Biochemist: The target is an ACT domain-containing protein from Candidatus Micrarchaeota, possibly just one domain of it, and the binder is a nanobody, numbered sequentially along its chain.

Target: MKELLVLAKDRIGLLADLSYALGQENVNIESISADTMGDKAVIHLVVSDEKKGKEILERRGFIVLSSDAMVVKVIDRPGELAKVARTLSDAKVNIKNVQLVTKERNIALYLFRVDNVKKASSLLKGYM

Starting nanobody: EVQLVESGGGLVQAGGSLRLSCVASGIDFPADALAWYRQPPGNERDWVATIFERLTNYADSVKGRFTVSRDNAKNTLYLQMNSLEPEDTATYYCWDADDQIWGQGTLVTVSS

A model of the two together, with the target as the first chain:
């Protein structure tokens, strides 16, 4: 899998900095998209060399998510996170870890680490 | 303007522990992304750990031994270093990724 997920503060020059860091070591960006929530950005990168790209960005101080991780946007009210967790467990996707990344207004951004990211992503399309 | 001041460095025996602090001052509130780097004598500066909100990430060489944390009320970034080895000897710097500002560094020496 060639996709990297990067969490960062949404700032001017962010994408340029990512592109520059990868380009200096000959890692091409095949596609890039960004989702924002408040002042946070979730950047989806498809790169020519996933392992090298991750190492480059980590050394530049970026938080790069592992291949078993996904970002889920959940309405910030009782029971909503439980619905997501139940959806995954009912489909036999094991949840290794769940961490709150940030909250903005009535939306919470969670990091889920799972044993089957492709299946989890398909199940949770509306949350991503 | 943000200024970063590291402290807590010193001489420690191998196997020992040390806690570094980095206090942010100036304009104000904690940056979202803060990191520790280290520069061993005669070598280039190496990444050690990053904290972004509640998420942390570590270089392989320190994973399981070092813990980065922050206290937003005190504008302070910490690095707890356990099971120290002579190879951990370096000047340790904090870095504010949001403002791209480096601290001045604190020296850690790990003796055999």
């Amino acid at each position: 899998m060639k996709e990297l997920l990067v969490l960062a503060k949404d700032r001017i020059g962010l994408l340029a900095d990512l592109s520059y860091a990868l380009g200096q070591e000959n890692v091409n960006i095949e596609s890039i998209s960004a989702d924002t929530m408040g002042d946070k950005a979730v950047i989806h990168l498809v790169v020519s060399d996933e392992k090298k790209g991750k190492e480059i960005l980590e050394r530049r101080g970026f938080i790069v998510l592992s291949s078993d991780a996904m970002v889920v946007k959940v309405i910030d009210r009782p029971g909503e996170l439980a619905k997501v967790a139940r959806t995954l467990s009912d489909a036999k996707v094991n949840i290794k870890n769940v961490q709150l990344v940030t909250k903005e207004r009535n939306i919470a951004l969670y990091l889920f680490r799972v044993d089957n990211v492709k299946k989890a992503s398909s199940l949770l399309k509306g949350y991503m | 303007e943000v200024q970063l001041v590291e402290s807590g460095g010193g001489l420690v025996q191998a196997g020992g522990s040390l806690r570094l602090s980095c206090v942010a001052s100036g304009i104000d509130f904690p940056a979202d992304a803060l990191a520790w780097y280290r520069q061993p004598p005669g070598n280039e500066r190496d990444w050690v750990a990053t904290i972004f909100e509640r998420l942390t990430n570590y270089a392989d060489s320190v994973k399981g031994r070092f813990t980065v944390s922050r206290d937003n009320a005190k504008n302070t970034l910490y690095l707890q270093m356990n099971s120290l080895e002579p190879e951990d000897t370096a000047t340790y710097y904090c870095w504010d990724a949001d403002d791209q500002i480096w601290g001045q560094g604190t020296l850690v020496t790990v003796s055999s």

Where is the site?

Structural biologist: It spans the target's strand residues L7 to K9, K40 and Q99 to T102, the helix end at E58 to R60, and the loop from G61 to L65. Every structure and binding effect here is a computed prediction, not a measurement. Each step makes substitutions in the baseline, the best nanobody so far, and is compared with it.

Biochemist: Should N57Q, in CDR2, go into affinity maturation?

Structural biologist: Yes, it is predicted to boost binding and becomes the baseline. N57 hydrogen-bonds to the target's E58. Glutamine instead lies against I63 and bonds to the V64 backbone, so its extra length probably suits that loop. The binder's E53 also gains a hydrogen bond to the target's T102.

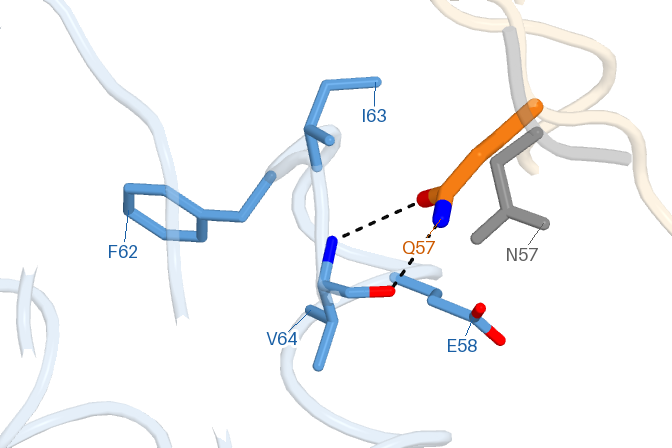
N57Q beside target residues E58, I63 and V64, with the old side chain gray, the new one orange and the target blue. In every panel, a dashed line is a polar contact in that particular model; a bond that most other predictions lack is treated as absent in the text.

Biochemist: Will D32L/F52I/Q57P let the binder engage the target more strongly?

Structural biologist: No, far less strongly by prediction, with no reliable pose. In the baseline, D32 in CDR1 forms a salt bridge with the target's K40, and F52 in CDR2 rests on L7, A8, K40, I63 and V101. The variant drops that charge, that ring and Q57's hydrogen-bonding amide together, so blame can't be divided.

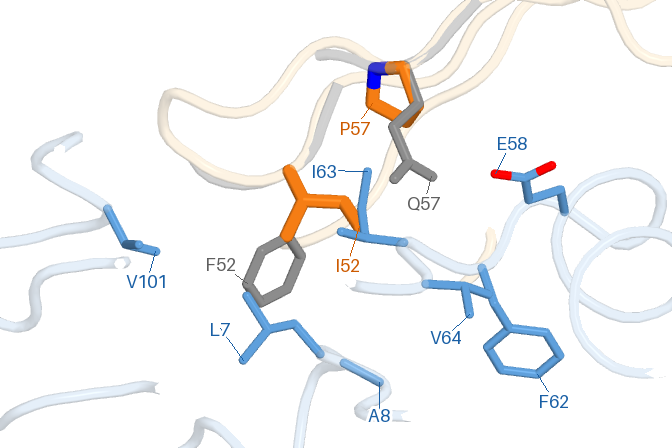
F52I and Q57P laid onto the baseline pose, near target residues L7, I63 and V64.

Biochemist: Is D32E/F52S/R54K a downgrade?

Structural biologist: Yes, a large predicted downgrade, again without a trustworthy pose. D32E and R54K preserve charge, though R54's baseline contacts with the target's L100 and V101 could be disturbed. Putting a small polar serine at 52 against a hydrophobic patch is the likeliest cause, but this step doesn't isolate it.

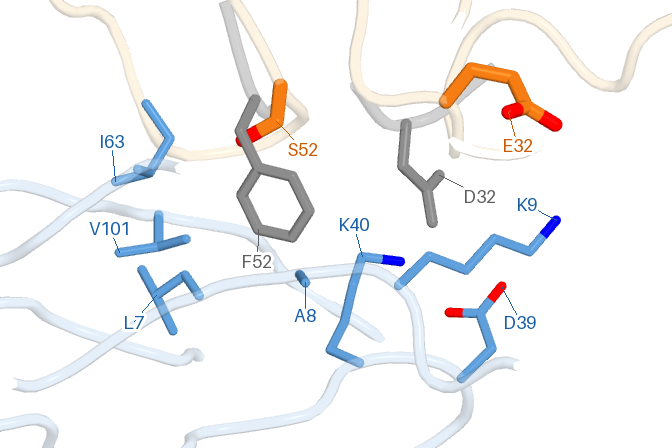
F52S and D32E laid onto the baseline pose, near target residues L7, K40 and I63.

Biochemist: How does L55V, in CDR2, affect binding?

Structural biologist: It is neutral in the model, so leucine stays. L55 contacts the target's Q99 and V101, while valine contacts L7, I63 and V101. The binder's D32 also switches its salt bridge from K40 to K9. Either compact aliphatic side chain seems to suit this largely nonpolar surface.

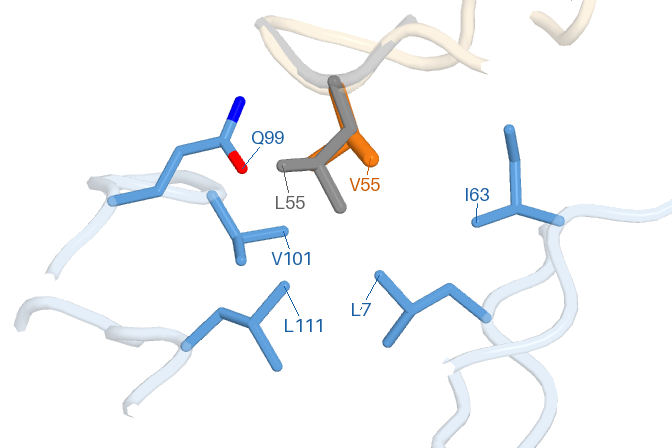
L55V among target residues L7, I63, Q99 and V101.

Biochemist: Should F52Y go forward?

Structural biologist: No, it is expected to undermine binding. Tyrosine keeps most of phenylalanine's contacts and adds a hydrogen bond to the target's A8 backbone, but loses V101. That bond may not repay the cost of fitting a hydroxyl into this patch.

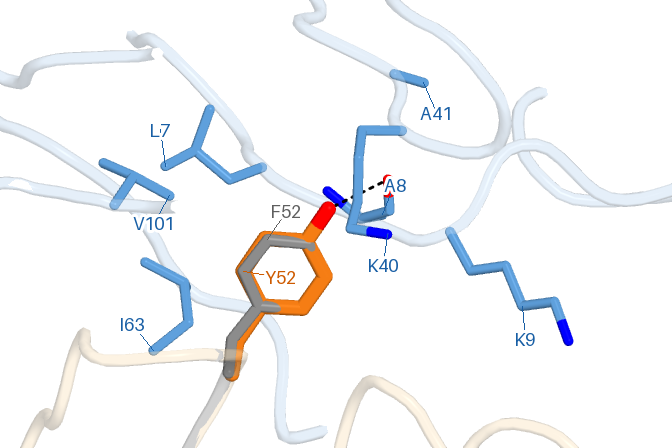
F52Y beside target residues L7, A8, I63 and V101.

Biochemist: Will D32T/T50F/L55K tighten binding?

Structural biologist: No, predicted binding is much weaker, and no dependable pose emerges. The binder's T50, in CDR2, normally sits against the target's G61 and I63 and hydrogen-bonds to the G61 backbone. Phenylalanine lacks that hydroxyl and may crowd the loop. Meanwhile, 32 loses its acid and 55 brings a charge toward V101. Any of these could contribute.

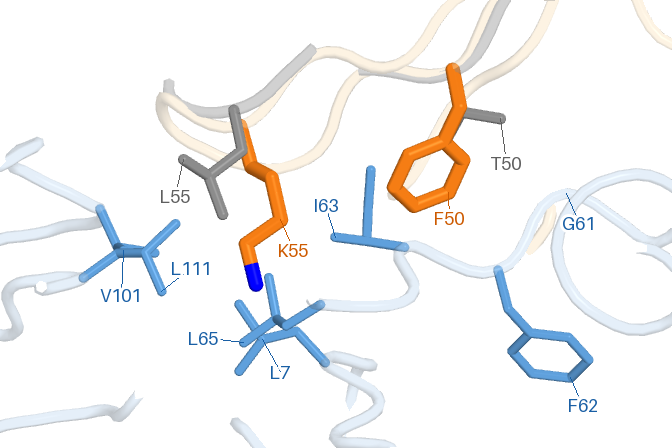
L55K and T50F laid onto the baseline pose, near target residues G61, I63 and V101.

Biochemist: Would D98W, in CDR3, be a step down?

Structural biologist: Yes, a predicted downgrade. D98 lies against the target's K9. With tryptophan, the nanobody adopts a different pose, placing the ring on L7, A8 and K40 to V42. It finds plenty of surface, but apparently at the expense of a better overall fit.

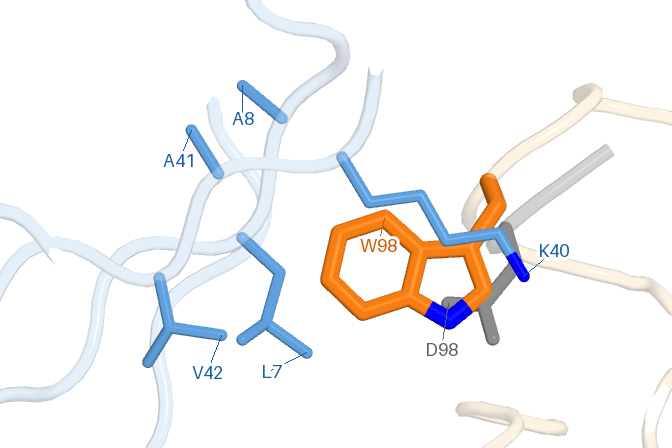
D98W with the baseline binder laid onto the new pose, near target residues L7, A8, K40 and V42.

Biochemist: What is the effect of L55Y?

Structural biologist: Strongly unfavourable, by prediction. Tyrosine hydrogen-bonds to the target's Q99 and reaches L7 and L111, but gives up leucine's contact with V101. The binder's E53 also loses touch with V101 and its bond to T102. The bulky ring may be nudging CDR2 off that strand.

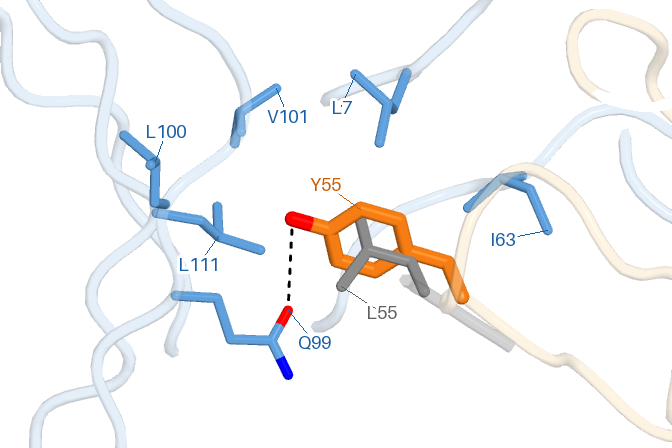
L55Y among target residues L7, Q99, V101 and L111.

Biochemist: Does E53S/R54Y/L55Y belong in the maturation round?

Structural biologist: No, it sharply undermines modelled binding. The binder's E53 had a salt bridge with K40 and a hydrogen bond to T102, whereas serine only grazes V101. Y54 scarcely reaches L100 and lacks R54's backbone bond to V101, although Y55 spreads over I63, Q99, V101 and L111. Since L55Y alone is very costly, the other substitutions can't be judged separately.

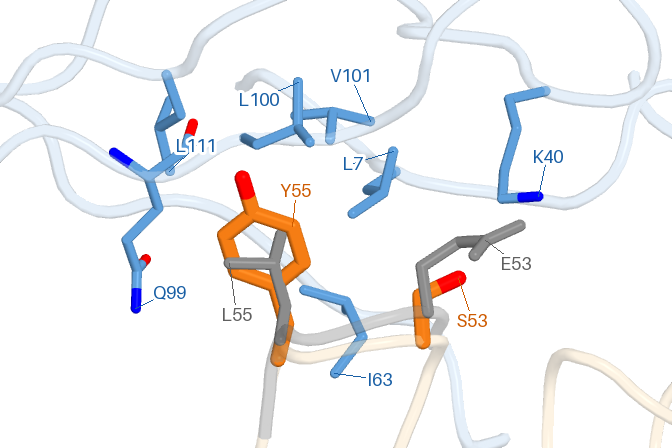
L55Y and E53S near target residues K40, Q99, V101 and L111.

Biochemist: Will A31G, in CDR1, give stronger engagement?

Structural biologist: Yes, stronger in the prediction, and it joins the baseline. Alanine has no steady contact, and glycine only brushes the target's K9. The binder's D32 moves its salt bridge from K40 to K9, away from the like-charged D39, while F52 gains K9 and L55 gains I63. Glycine's flexibility may let CDR1 settle, but L55V produces the same salt-bridge switch without benefit, so the contacts explain this only partly.

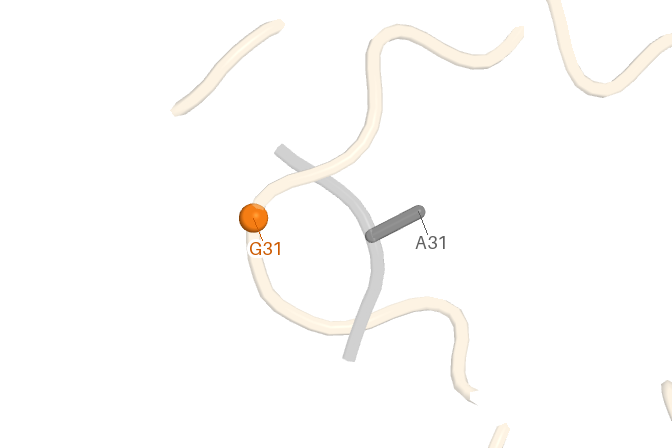
A31G, with no target residue close enough to be drawn.

Biochemist: Should we consider P30E/E53L/A97L a downgrade?

Structural biologist: No, it is a predicted upgrade and the new baseline. L53 still lies against the target's K40, V101 and T102, though without glutamate's salt bridge and hydrogen bond. In CDR3, L97 reaches the target's F62, where alanine had no steady contact. Position 30 in CDR1 stays off the target, and the binder's F52 loses K40. Added hydrophobic packing is a plausible reason, but no single substitution can take the credit.

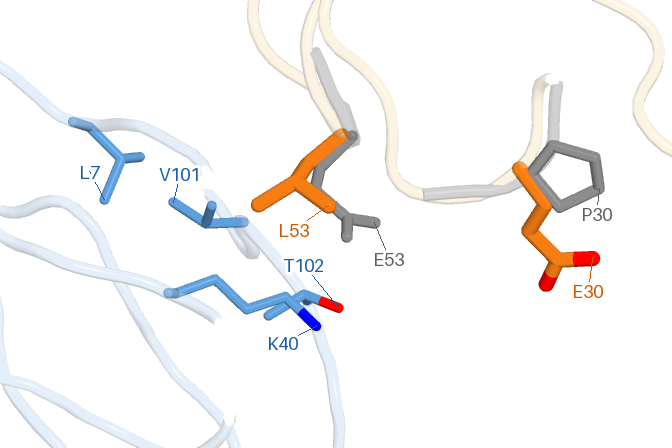
E53L and P30E, with target residues K40, V101 and T102.

Biochemist: How would you characterise F52I on its own?

Structural biologist: Very unfavourable for computed binding. Isoleucine keeps the target's A8 and I63 but loses L7 and K9, and the binder's Q57 loses a hydrogen bond it has been making to the F62 backbone. Hydrophobicity alone seems insufficient here; the broad, flat ring probably matters.

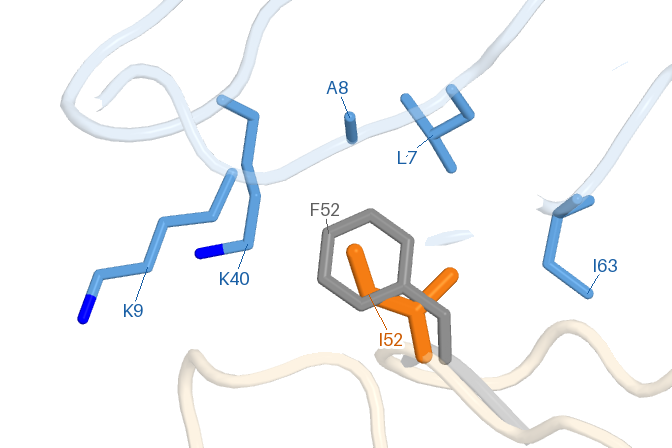
F52I beside target residues L7, A8, K9 and I63.

Biochemist: Should Q57K go into the round?

Structural biologist: It's optional; predicted binding is about the same, and glutamine stays. Lysine retains the contact with the target's I63 and the V64 backbone bond, dropping the bond to F62. A long side chain with a hydrogen-bond donor at its tip seems to be enough.

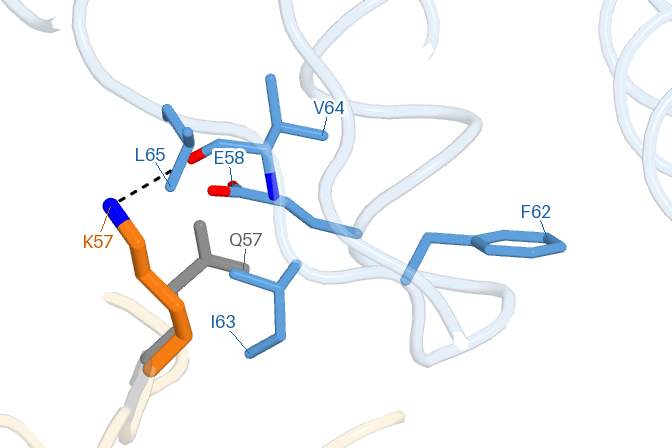
Q57K along target residues F62, I63 and V64.

Biochemist: Will L97Y strengthen the interaction?

Structural biologist: No, it is expected to weaken it. Tyrosine keeps leucine's contact with the target's F62 and adds hydrogen bonds to R11 and D17. However, the binder's D98 loses its contact with R11, and Q57 its bond to F62. The new bonds may simply not offset what the ring displaces.

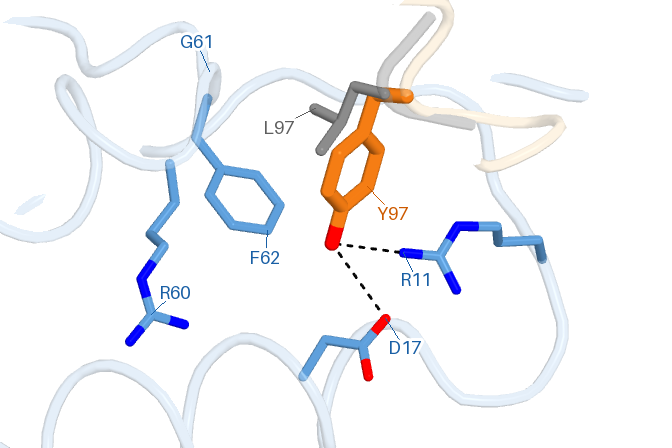
L97Y beside target residues R11, D17 and F62.

Biochemist: Is L55G a downgrade from the baseline?

Structural biologist: Yes, a severe one in the model. Glycine loses the target's V101 and hardly meets Q99, and the pose shifts. The binder's D32 loses its K9 salt bridge, while Y37 in the framework trades backbone bonds at R59 and G61 for one at E58. Leucine's side chain probably helps seat the whole nanobody.

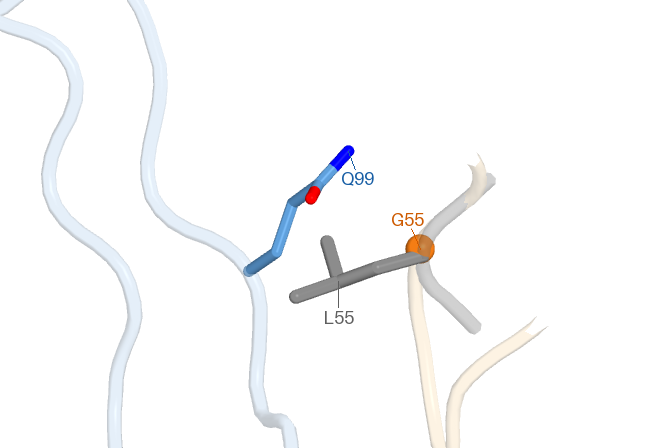
L55G with the baseline binder laid onto the new pose, near target residue Q99.

Biochemist: What does F52R do to binding?

Structural biologist: Predicted binding suffers badly. Arginine still lies on the target's L7, A8 and I63, but loses K9. The binder's T50 loses its G61 bond, L53 leaves T102 and R54 leaves L100. A flexible cation is probably a poor fit for a nonpolar patch flanked by lysines.

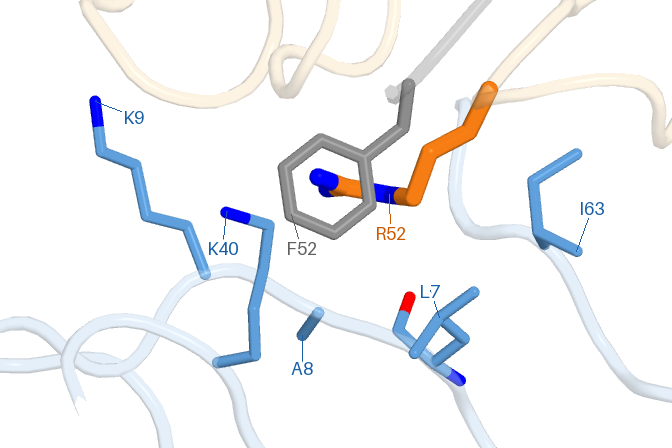
F52R among target residues L7, A8, K9, K40 and I63.

Biochemist: Is G31S worth including?

Structural biologist: It's optional, with modelled binding essentially unaffected, so glycine remains. Serine turns a glancing contact with the target's K9 into a hydrogen bond, which may be too exposed to water to add much. Glycine is apparently not the only small residue that suits this position.

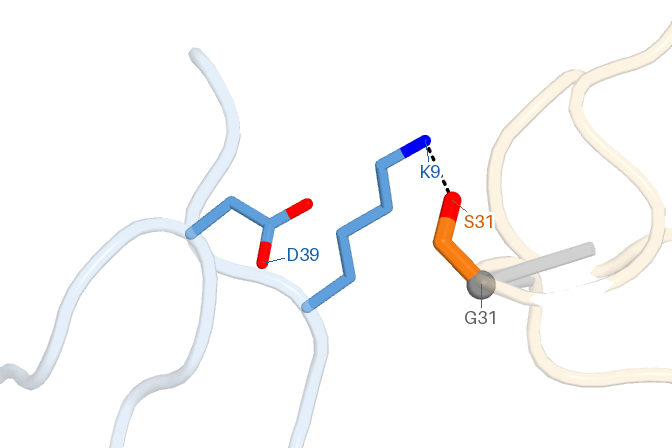
G31S near target residues K9 and D39.

Biochemist: Will R54K make the binder hold more strongly?

Structural biologist: No, about as strongly by prediction, and arginine stays. Both residues lie on the target's L100 and V101 and make backbone hydrogen bonds with Q99 and V101, although the binder's Q57 loses its F62 bond. Main-chain pairing doesn't need arginine's tip, which probably explains the tolerance.

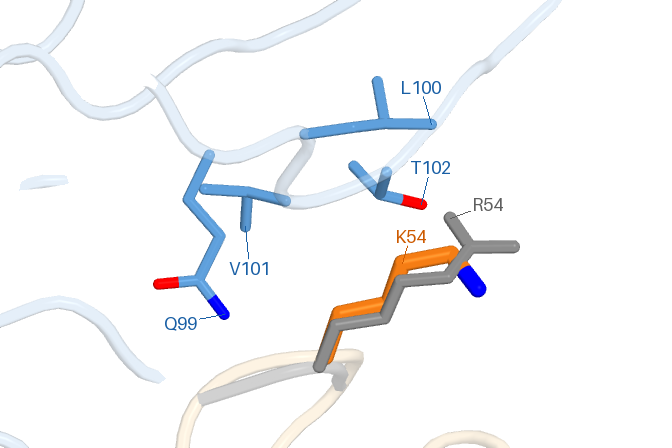
R54K along target residues Q99 to T102.

Biochemist: Which design comes out best overall?

Structural biologist: The one carrying P30E/A31G/E53L/N57Q/A97L. It is predicted to bind far better than the starting nanobody, with a confidently modelled interface.

Final nanobody: EVQLVESGGGLVQAGGSLRLSCVASGIDFEGDALAWYRQPPGNERDWVATIFLRLTQYADSVKGRFTVSRDNAKNTLYLQMNSLEPEDTATYYCWDLDDQIWGQGTLVTVSS

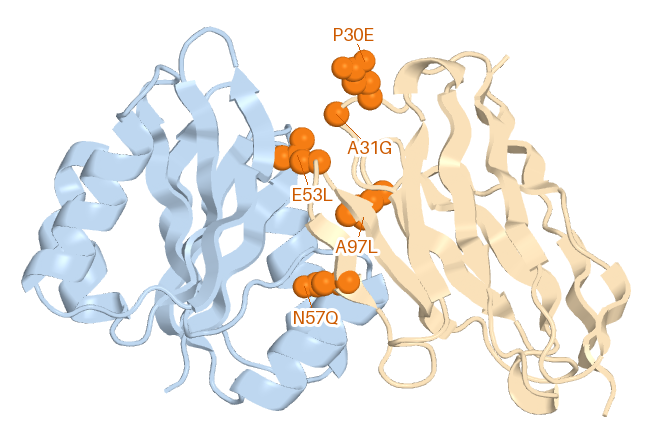
The final complex, with the target pale blue, the binder pale orange and the side chains that differ from the start as orange spheres.

Biochemist: So what does this target want from a binder?

Structural biologist: The predictions favor a hydrophobic centre supplied by CDR2. Phenylalanine at 52 covers the target's L7, A8, K9 and I63, and no replacement tried matches it. Position 55 needs leucine or valine against V101. Arginine or lysine serves at 54, where the backbone pairs with the target's strand, and glutamine or lysine at 57 reaches the V64 backbone.

Around that centre, they favor glycine or serine at 31, and leucines at 53 and 97, though those leucines arrive together with P30E. The best design also keeps the binder's Y37, W47 and T50 against the target's E58 to G61 stretch, with D32 and D98 forming salt bridges to K9 and R11. Those roles are inferred mostly from contacts.

The predictions argue against tyrosine, isoleucine or arginine at 52, glycine or tyrosine at 55, tyrosine at 97 and tryptophan at 98. On this surface, an added hydrogen bond seems a poor trade when it disturbs the surrounding fit.